# Fitting a minibinder to a Thermoprotei metallopeptidase domain

The binder covers a largely hydrophobic surface that runs from an exposed helix, across a loop, onto neighbouring strands with a more polar rim. This surface belongs to a putative phage metallopeptidase domain-containing protein from Thermoprotei.

Target sequence: MIKYVRSRDGEDLLRDIVIILGLDYINLDRVRVVYSYGAKSKAIARIWAVPKIVIETFNLEPLYVIELVSERFDRLSNEDKIKVMIHEILHIPYKFSGGLRAHGRKVNSREVNKLYKKYIKLKEKRI

Starting binder, 64 residues: NKELEKELKELAAQLKESYEKNGNKYTDETYEILKQFAEVLAKIEKDPEAAEAYKMIFKLLMEQ

Predicted complex (target, then binder):
């Protein structure tokens, strides 16, 4: 059985990344971060979206949950934690329209590394 | 899969009916239907852990 716990640290990191990189299309009130315990997945993190059919049925704003798989995520370096979070953020489509962007041209390690370098550069200026 | 997609559409109709019947509010009845929705989604995605994740995200919706 998988246990989910709200990740305040993960939500702080998400906010920091979104603000520093200027990802203005992301509604931070509608993206949550959780730790999971007991997941059997080999993934380090996963992102879940309320399906569009549910959004349309209830006339909702999109809602996303980033799951940090504690057994794999907690042992990462700070650099790798930031990169993993950026990767999950890249799955959120422009205009915050619902659904998930697939891996490919916009969601890949090259884009993650590019955004990570930008994040670090901009964060140094703020300090 | 056509059968799973048909089941998903039927559950969406049940969700809409339940929501409207209860004054456009989330209820325990609505959540029971959402749990069934989560199980079908997990089958479509071929990811057995997805059902628990969708149940978790649907519970968060009810808390809004």
């Amino acid at each position: 059985m998988i246990k989910y716990v709200r990740s305040r640290d993960g939500e702080d990191l998400l906010r920091d990344i979104v603000i520093i990189l200027g990802l203005d299309y992301i509604n931070l009130d509608r993206v949550r971060v959780v730790y999971s315990y007991g997941a059997k997945s080999k993934a380090i993190a996963r992102i879940w979206a309320v399906p569009k059919i549910v959004i349309e049925t209830f006339n909702l704003e999109p809602l996303y949950v980033i799951e940090l798989v504690s057994e794999r995520f907690d042992r990462l370096s700070n650099e790798d934690k930031i990169k993993v979070m950026i990767h999950e953020i890249l799955h959120i489509p422009y205009k915050f329209s619902g659904g998930l962007r697939a891996h490919g041209r916009k969601v890949n390690s090259r884009e993650v590394n590019k955004l990570y370098k930008k994040y670090i550069k901009l964060k140094e200026k703020r300090i | 899969n056509k059968e799973l997609e048909k089941e998903l559409k039927e559950l969406a109709a049940q969700l809409k009916e339940s929501y409207e019947k209860n004054g456009n509010k989330y209820t325990d009845e609505t959540y029971e239907i959402l749990k069934q929705f989560a199980e079908v989604l997990a089958k479509i995605e071929k990811d057995p852990e997805a059902a628990e994740a969708y149940k978790m995200i649907f519970k968060l919706l009810m808390e809004q």

Binder helices 1 and 2 cover Ile53, Val54, Thr57 and Phe58 on the target's helix. Binder helix 3 lies across target Tyr4, Trp48, Pro51 and Val65 and reaches the rim at Lys40 and Arg46.

All structures and binding outcomes here are computed, not measured. Each step mutates the reference, meaning the best design so far, and is compared with it.

## Asp47Val + Ile57Ala

What happens to predicted affinity when Asp47Val + Ile57Ala is introduced? It falls sharply.

In the reference, binder Ile57 nestles among target Trp48, Ala49, Val50, Leu63 and Val65, while binder Asp47 grazes target Arg46 and Trp48. The variant cannot be placed reliably on the target. Alanine probably leaves a hydrophobic hollow unfilled, though losing the acid may also matter.

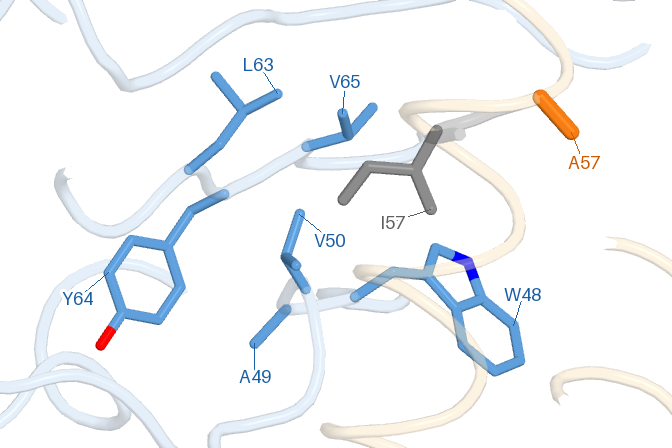
Ile57Ala is laid onto the reference pose near target Trp48, Val50 and Val65, with the old side chain gray, the new one orange and target residues blue. Only one of the repeated predictions is pictured each time, with dashes for its possible hydrogen bonds; some don't hold up in repeat predictions, and the text doesn't count them.

## Asp47Glu + Glu49Tyr

Does Asp47Glu + Glu49Tyr reduce predicted affinity? Yes, it seems to decrease.

Binder Glu47 gains a salt bridge to target Arg46. However, tyrosine at binder position 49 gives up that position's own bridge to Arg46 and its hydrogen bonds to the backbone of target Lys40 and Ser41. The new bridge apparently cannot replace this network.

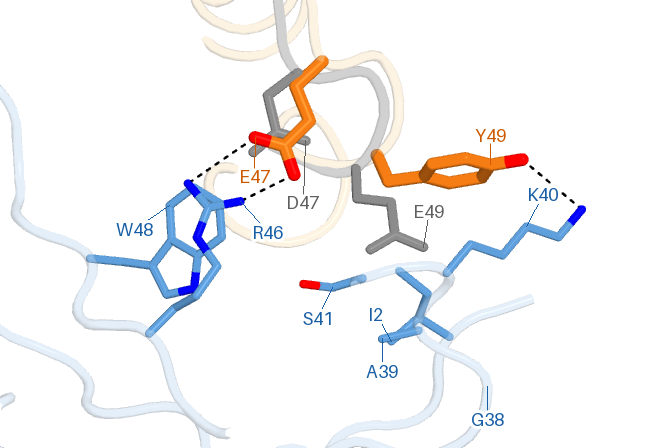
Asp47Glu + Glu49Tyr is shown beside target Lys40, Ser41 and Arg46.

## Leu15Ala + Glu52Asp

On a budget that covers only variants predicted to bind better, does Leu15Ala + Glu52Asp qualify? It does: modelled binding goes up, and this becomes the reference.

In binder helix 1, Ala15 keeps contact with target Phe58 but releases Thr57, which binder Lys16 now meets. In helix 3, Glu52 only brushes target Tyr4, whereas Asp52 rests against target Met1 and Ile2 and hydrogen-bonds to the Ile2 backbone. Either the reduced bulk or the new bond could explain the gain.

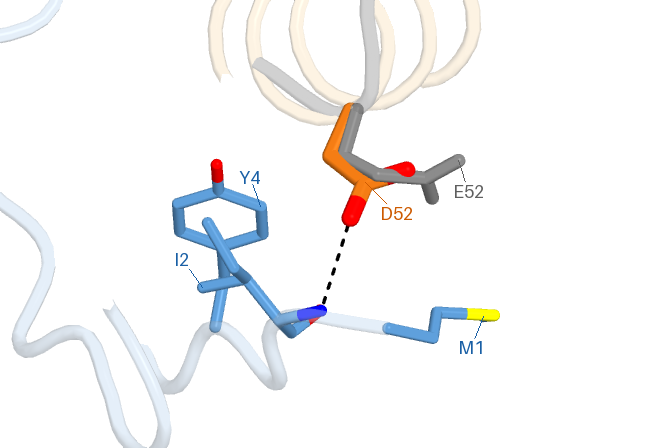
Glu52Asp is shown with target Met1, Ile2 and Tyr4.

## Ala15Glu

Is Ala15Glu worth synthesizing if the goal is tighter binding? No, it is predicted to bind far worse.

Glutamate still meets target Phe58, but binder Tyr19 loses that ring, binder Lys16 loses target Thr57, and binder Ala12 shifts from target Ile53 to Thr57. A larger, charged group seems to unsettle helix 1, despite a new hydrogen bond from binder Tyr26 to the target Phe58 backbone.

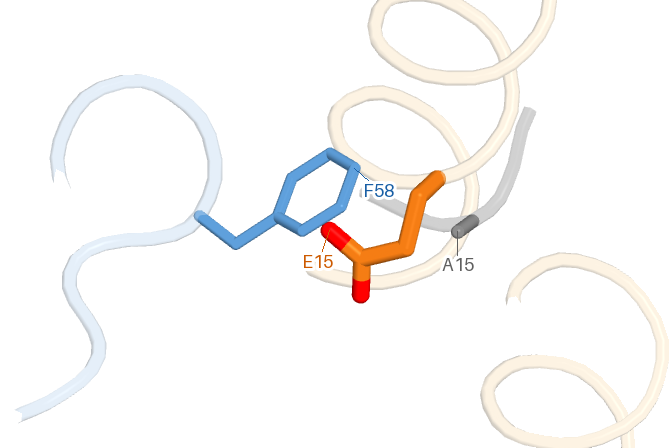
Ala15Glu is shown against target Phe58.

## Thr30Leu + Leu41Ile

Where does Thr30Leu + Leu41Ile land relative to the reference? Below it in predicted binding.

Both helix 2 positions keep their target partners, Phe58 and Pro51 respectively. Binder Leu8 gains target Ile53 and binder Asp47 bridges to target Arg46, but binder Tyr26 leaves target Phe58. Leucine may crowd that ring, although the mutations cannot be separated.

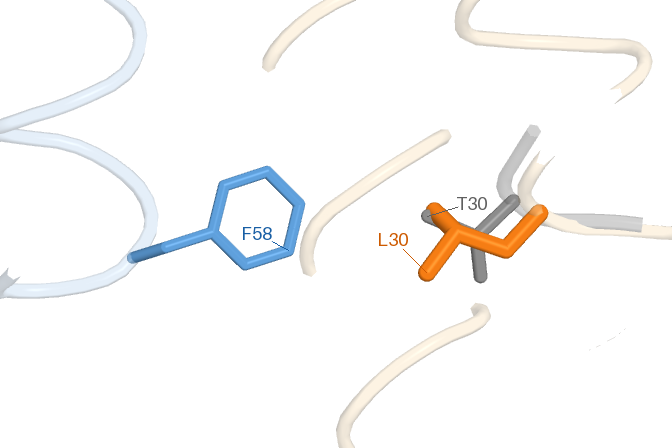
Thr30Leu is shown next to target Phe58.

## Phe37Ser + Ala50Arg

Does Phe37Ser + Ala50Arg improve predicted affinity? No, it drops steeply.

Binder Phe37, in helix 2, covers target Ile53 and Val54, while serine finds no lasting partner. Binder Arg50 stays against target Trp48, but nearby hydrogen bonds to target Ser41 and Tyr4 disappear. Lost hydrophobic cover and crowding under helix 3 are both plausible causes.

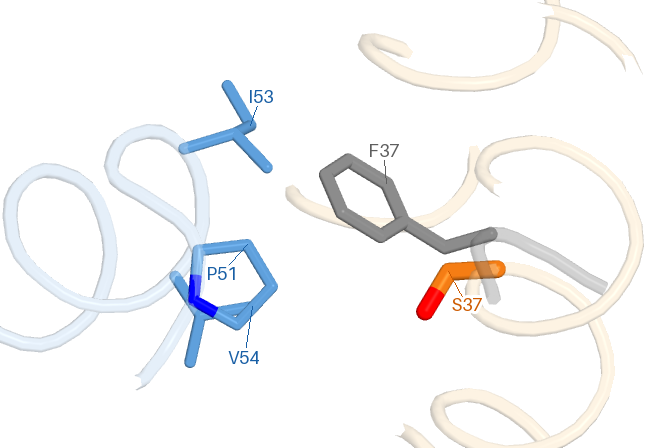
Phe37Ser is shown with target Pro51, Ile53 and Val54.

## Leu41Glu + Phe58Tyr

How does predicted affinity respond to Leu41Glu + Phe58Tyr? It holds steady, and the reference stays.

Binder Glu41 only skims target Pro51, where leucine sits snugly, and binder Ile57 loses target Val50. Binder Tyr58 keeps phenylalanine's contacts with target Pro51 and Val54, which suggests that either ring serves here.

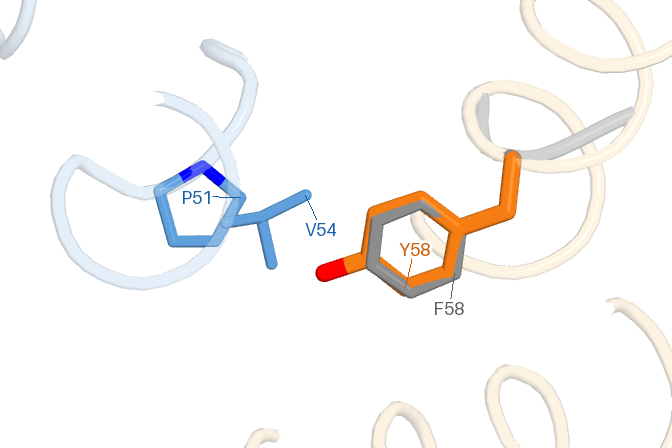
Binder mutation Phe58Tyr is shown beside target Pro51 and Val54.

## Tyr54Ile

Does Tyr54Ile lower the binder's modelled affinity? Yes, it seems to decrease.

Binder Tyr54, in helix 3, lies against target Trp48 and Pro51, and isoleucine holds neither. The broad aromatic ring probably spans a gap that a shorter, branched chain cannot, and new contacts elsewhere with target Pro51 and Ala49 do not compensate.

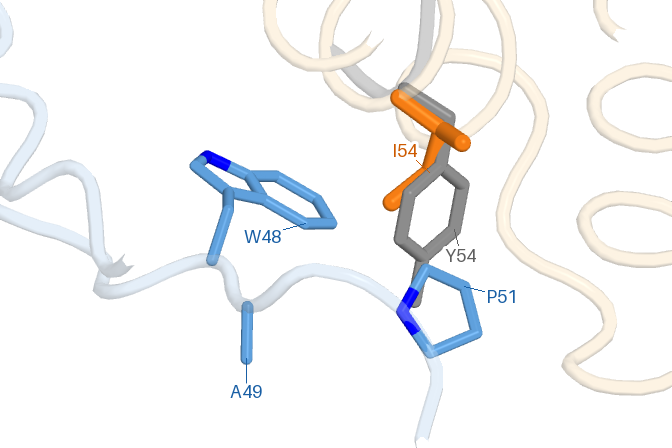
Tyr54Ile is shown with target Trp48, Ala49 and Pro51.

## Lys9Arg + Ala15Glu

If only predicted improvements are funded, does Lys9Arg + Ala15Glu qualify? It doesn't: computed binding goes far down.

Binder Arg9 grazes target Ile53, where lysine has no stable contact. Binder Glu15 again meets target Phe58, while binder Thr30 loses that ring and binder Tyr54 loses target Trp48. Since Ala15Glu alone causes a large drop, it is the likelier cause.

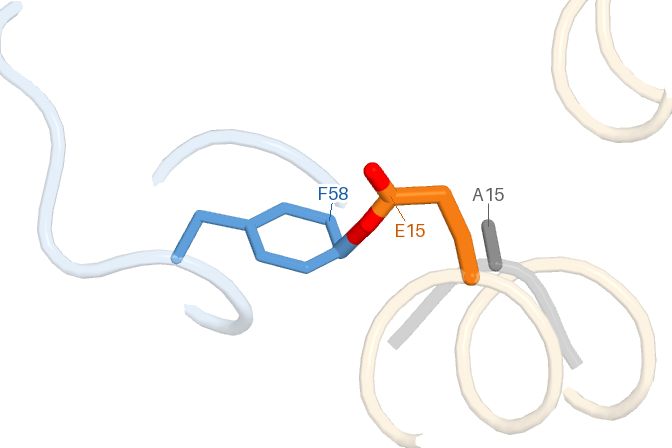
Ala15Glu is shown facing target Phe58.

## Ala15Leu + Met56Trp

Is Ala15Leu + Met56Trp worth making for tighter binding? No, it is expected to bind much worse.

Binder Leu15 still touches target Phe58. In helix 3, Trp56 adds target Val34 to methionine's partners, Tyr4 and Val65, but binder Ile57 loses target Val50. Extra bulk at either site may keep the binder from seating well.

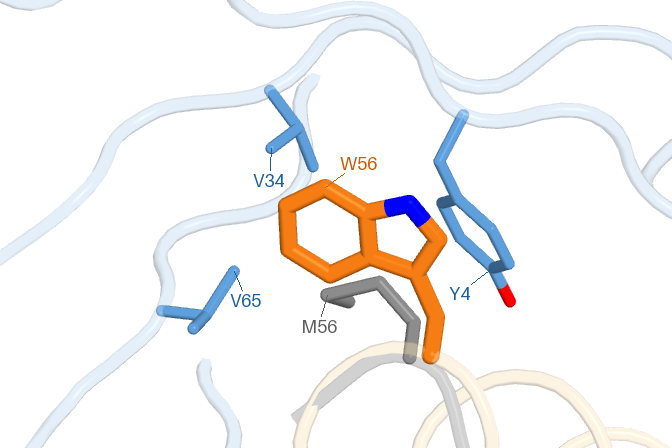
Met56Trp is shown among target Tyr4, Val34 and Val65.

## Tyr19Ile + Leu60Ala

Where does Tyr19Ile + Leu60Ala stand against the reference? Far below it in the predictions.

Binder Ile19 keeps contact with target Phe58, but binder Tyr26 and Thr30 lose theirs, and binder Tyr54 leaves target Trp48. Binder Ala60 gives up leucine's light touch on target Leu63 and Val65. Shrinking these side chains may loosen both patches.

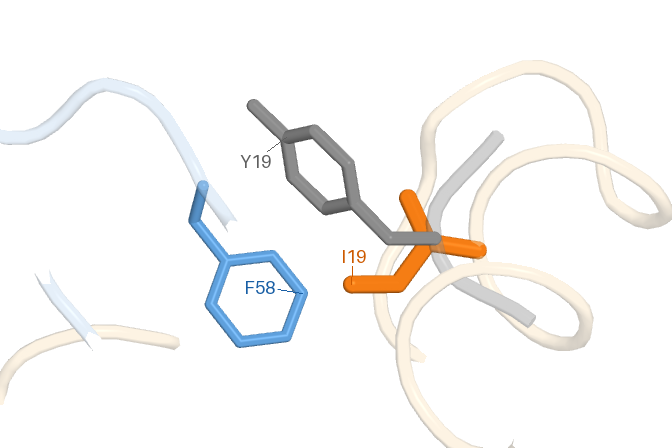
Tyr19Ile is shown beside target Phe58.

## Ala15Tyr

Would Ala15Tyr improve computed affinity? No, it drops sharply.

Tyrosine meets target Phe58, but as with glutamate alone, binder Ala12, Lys16 and Tyr19 lose target Ile53, Thr57 and Phe58 respectively. The same disruption from an uncharged residue suggests that size is the main problem.

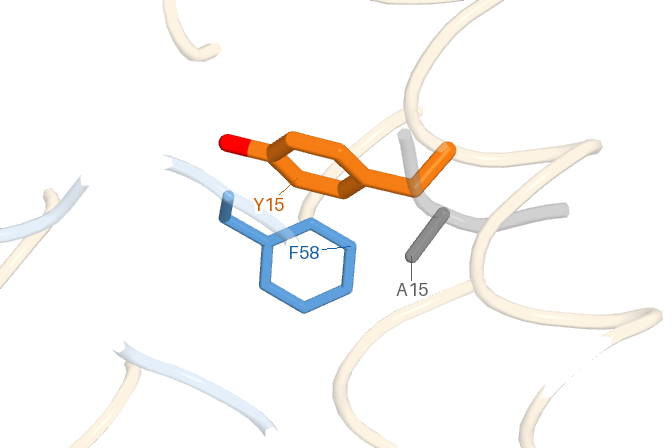
Ala15Tyr is shown against target Phe58.

## Phe37Met

What happens to predicted affinity with Phe37Met? It rises, and this variant becomes the reference.

Methionine touches target Ile53 and Val54 more lightly than phenylalanine does. Binder Leu8 gains target Ile53, while binder Thr30 and Leu61 lose target Phe58 and Val50. These contacts do not readily explain the gain, though a flexible hydrophobic chain may let the helices settle better.

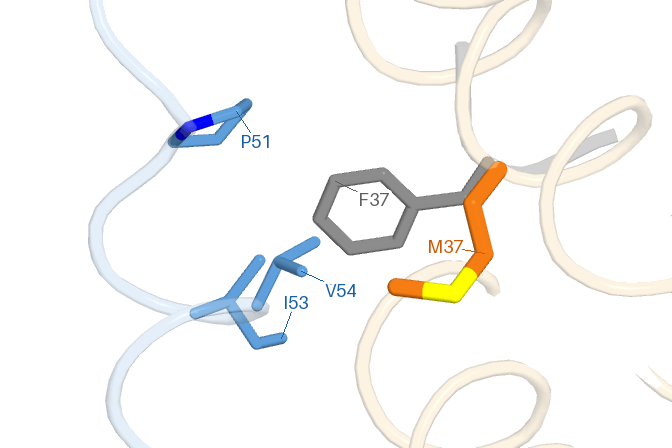
Phe37Met is shown with target Pro51, Ile53 and Val54.

## Tyr26Ile + Leu60Ile

Does Tyr26Ile + Leu60Ile reduce predicted affinity? No, it seems to increase, and both mutations join the reference.

In a binder loop, Ile26 keeps tyrosine's contact with target Phe58. Binder Ile60 brushes target Leu63 as well as leucine's partners, Arg32 and Val65. Binder Thr30, Leu34 and Leu61 regain target Phe58, Val54 and Val50 respectively, suggesting a closer overall fit that could come from either mutation.

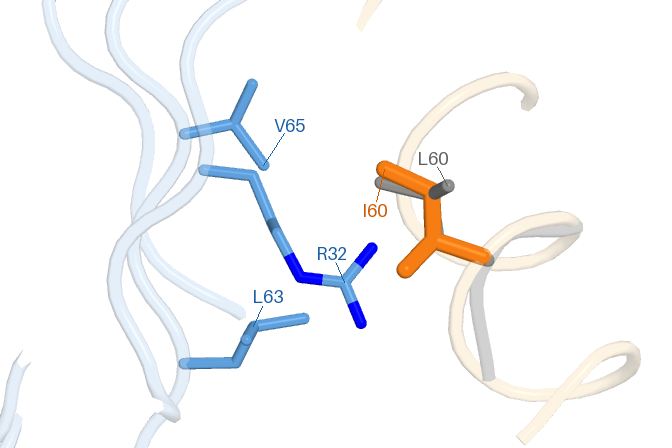
Binder mutation Leu60Ile is shown near target Arg32, Leu63 and Val65.

## Ile57Phe

With money only for predicted gains, does Ile57Phe qualify? It doesn't: modelled binding goes down.

The ring keeps target Trp48, Val50 and Val65 and adds Ala49, Leu63 and Tyr64. Yet binder Lys16, Leu34 and Leu61 lose target Thr57, Val54 and Val50. Overfilling this hollow probably lifts other parts of the binder away.

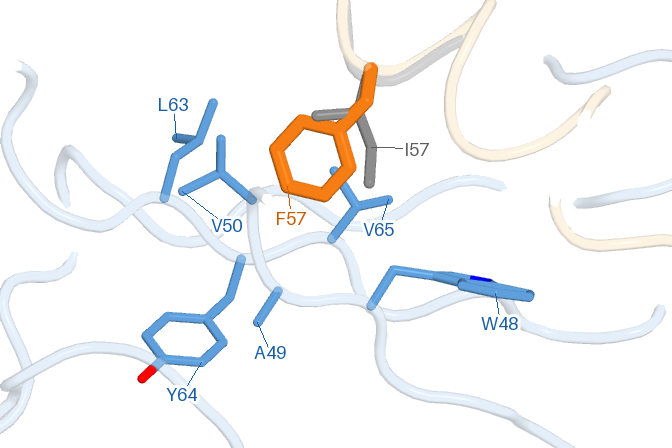
Ile57Phe is shown among target Trp48, Val50, Leu63, Tyr64 and Val65.

## Lys16Leu

Does Lys16Leu merit synthesis if the aim is tighter binding? Probably not: predicted binding looks unchanged, so the reference stays.

Leucine rests against target Thr57 as lysine does, while binder Thr30 loses target Phe58. The contact from this helix 1 position seems not to need a charge.

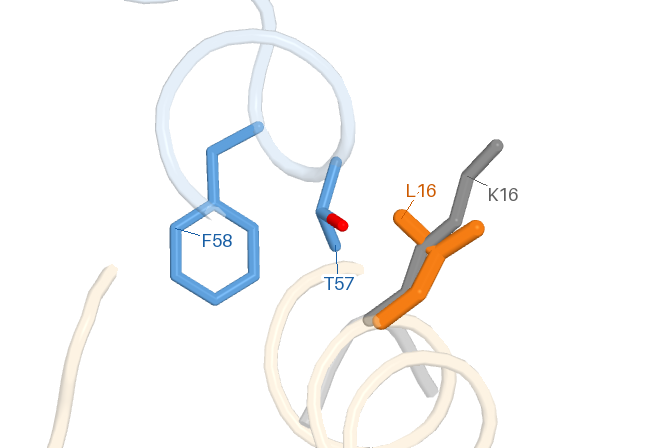
Lys16Leu is shown beside target Thr57 and Phe58.

## Tyr19Trp + Phe58Tyr

Where does Tyr19Trp + Phe58Tyr land relative to the reference? On par in predicted binding, and it is not carried forward.

Binder Trp19 stays on target Phe58, and binder Tyr58 stays on target Pro51 and Val54. These aromatic swaps appear to preserve the fit. A new hydrogen bond from binder Lys16 to the target Thr57 backbone brings no evident net benefit.

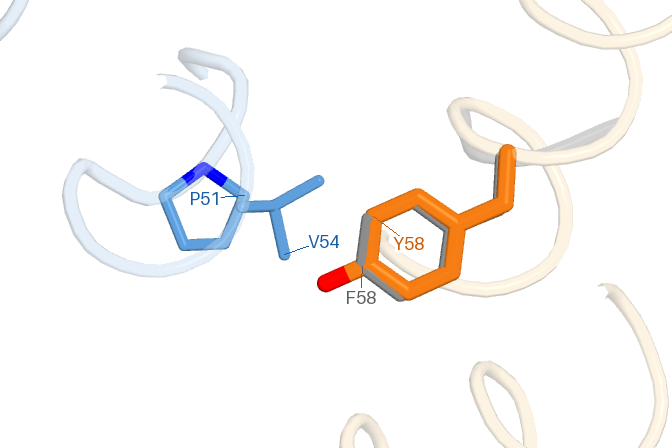
Binder mutation Phe58Tyr is shown with target Pro51 and Val54.

## Leu8Phe

Does Leu8Phe improve modelled affinity for the target? No, it drops.

Both side chains reach from helix 1 to target Ile53. With phenylalanine, binder Thr30 and Leu34 lose target Phe58 and Val54, and binder Glu49 loses its salt bridge to target Arg46. The larger ring may shift the whole binder.

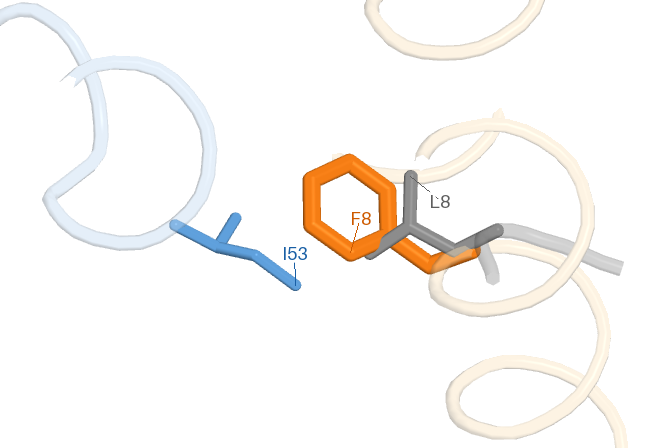
Leu8Phe is shown against target Ile53.

## Ala15Ile + Ile57Leu

What does Ala15Ile + Ile57Leu do to predicted affinity? It falls.

Binder Ile15 keeps target Phe58, and binder Leu57 adds target Ala49 and Leu63. However, binder Leu34 leaves target Val54, and binder Asp47 loses its salt bridge to target Arg46. Crowding at position 15 would fit the earlier steps, but the altered shape at 57 may contribute.

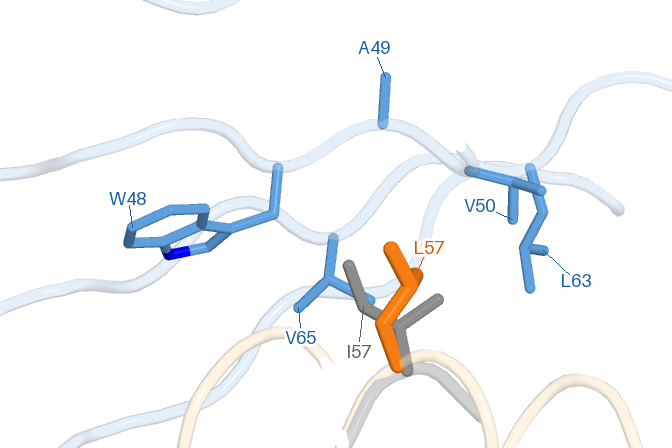
Ile57Leu is shown among target Trp48, Ala49, Val50, Leu63 and Val65.

## Leu15Ala + Tyr26Ile + Phe37Met + Glu52Asp + Leu60Ile

The best design overall carries these five mutations. It is predicted to bind far better than the starting binder, and its interface is modelled with confidence.

Final binder: NKELEKELKELAAQAKESYEKNGNKITDETYEILKQMAEVLAKIEKDPEAADAYKMIFKILMEQ

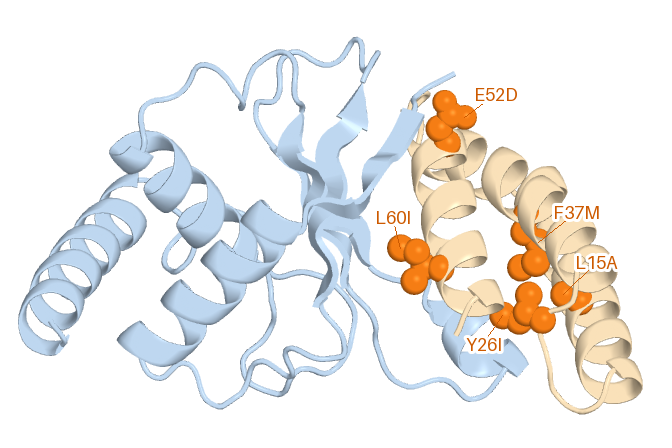
The whole final complex shows the target in pale blue and the binder in pale orange, with side chains that differ from the start as orange spheres.

## What this target wants from a binder

Over the target's strands and adjoining loop, the predictions favor a closely fitted hydrophobic face on binder helix 3. Isoleucine at 57 suits the hollow formed by target Trp48, Val50 and Val65, and tyrosine at 54 spans target Trp48 and Pro51. Binder Met56, Ile60, Leu61 and either phenylalanine or tyrosine at 58 complete this face.

Around target Phe58, they favor a small residue, alanine, at binder position 15, with an aromatic ring at 19, isoleucine at 26 and threonine at 30. Near target Ile53, leucine at binder position 8 and methionine at 37 each do better than phenylalanine.

At the rim, the favored design uses acids. Binder Glu49 hydrogen-bonds to the backbone of target Lys40 and Ser41 and joins binder Asp47 in pairing with target Arg46, while binder Asp52 reaches the target Ile2 backbone. The evidence for these acids, as for positions 19, 26, 30, 56, 58 and 60, comes from paired mutations and is less certain.

The predictions argue against larger residues at binder position 15, phenylalanine at 8 or 57, and loss of the ring at 54. More tentatively, they disfavor very small residues at 37 or 57. A side chain that touches more of the target can still lower predicted affinity, so each mutation is best judged by how the whole interface fits.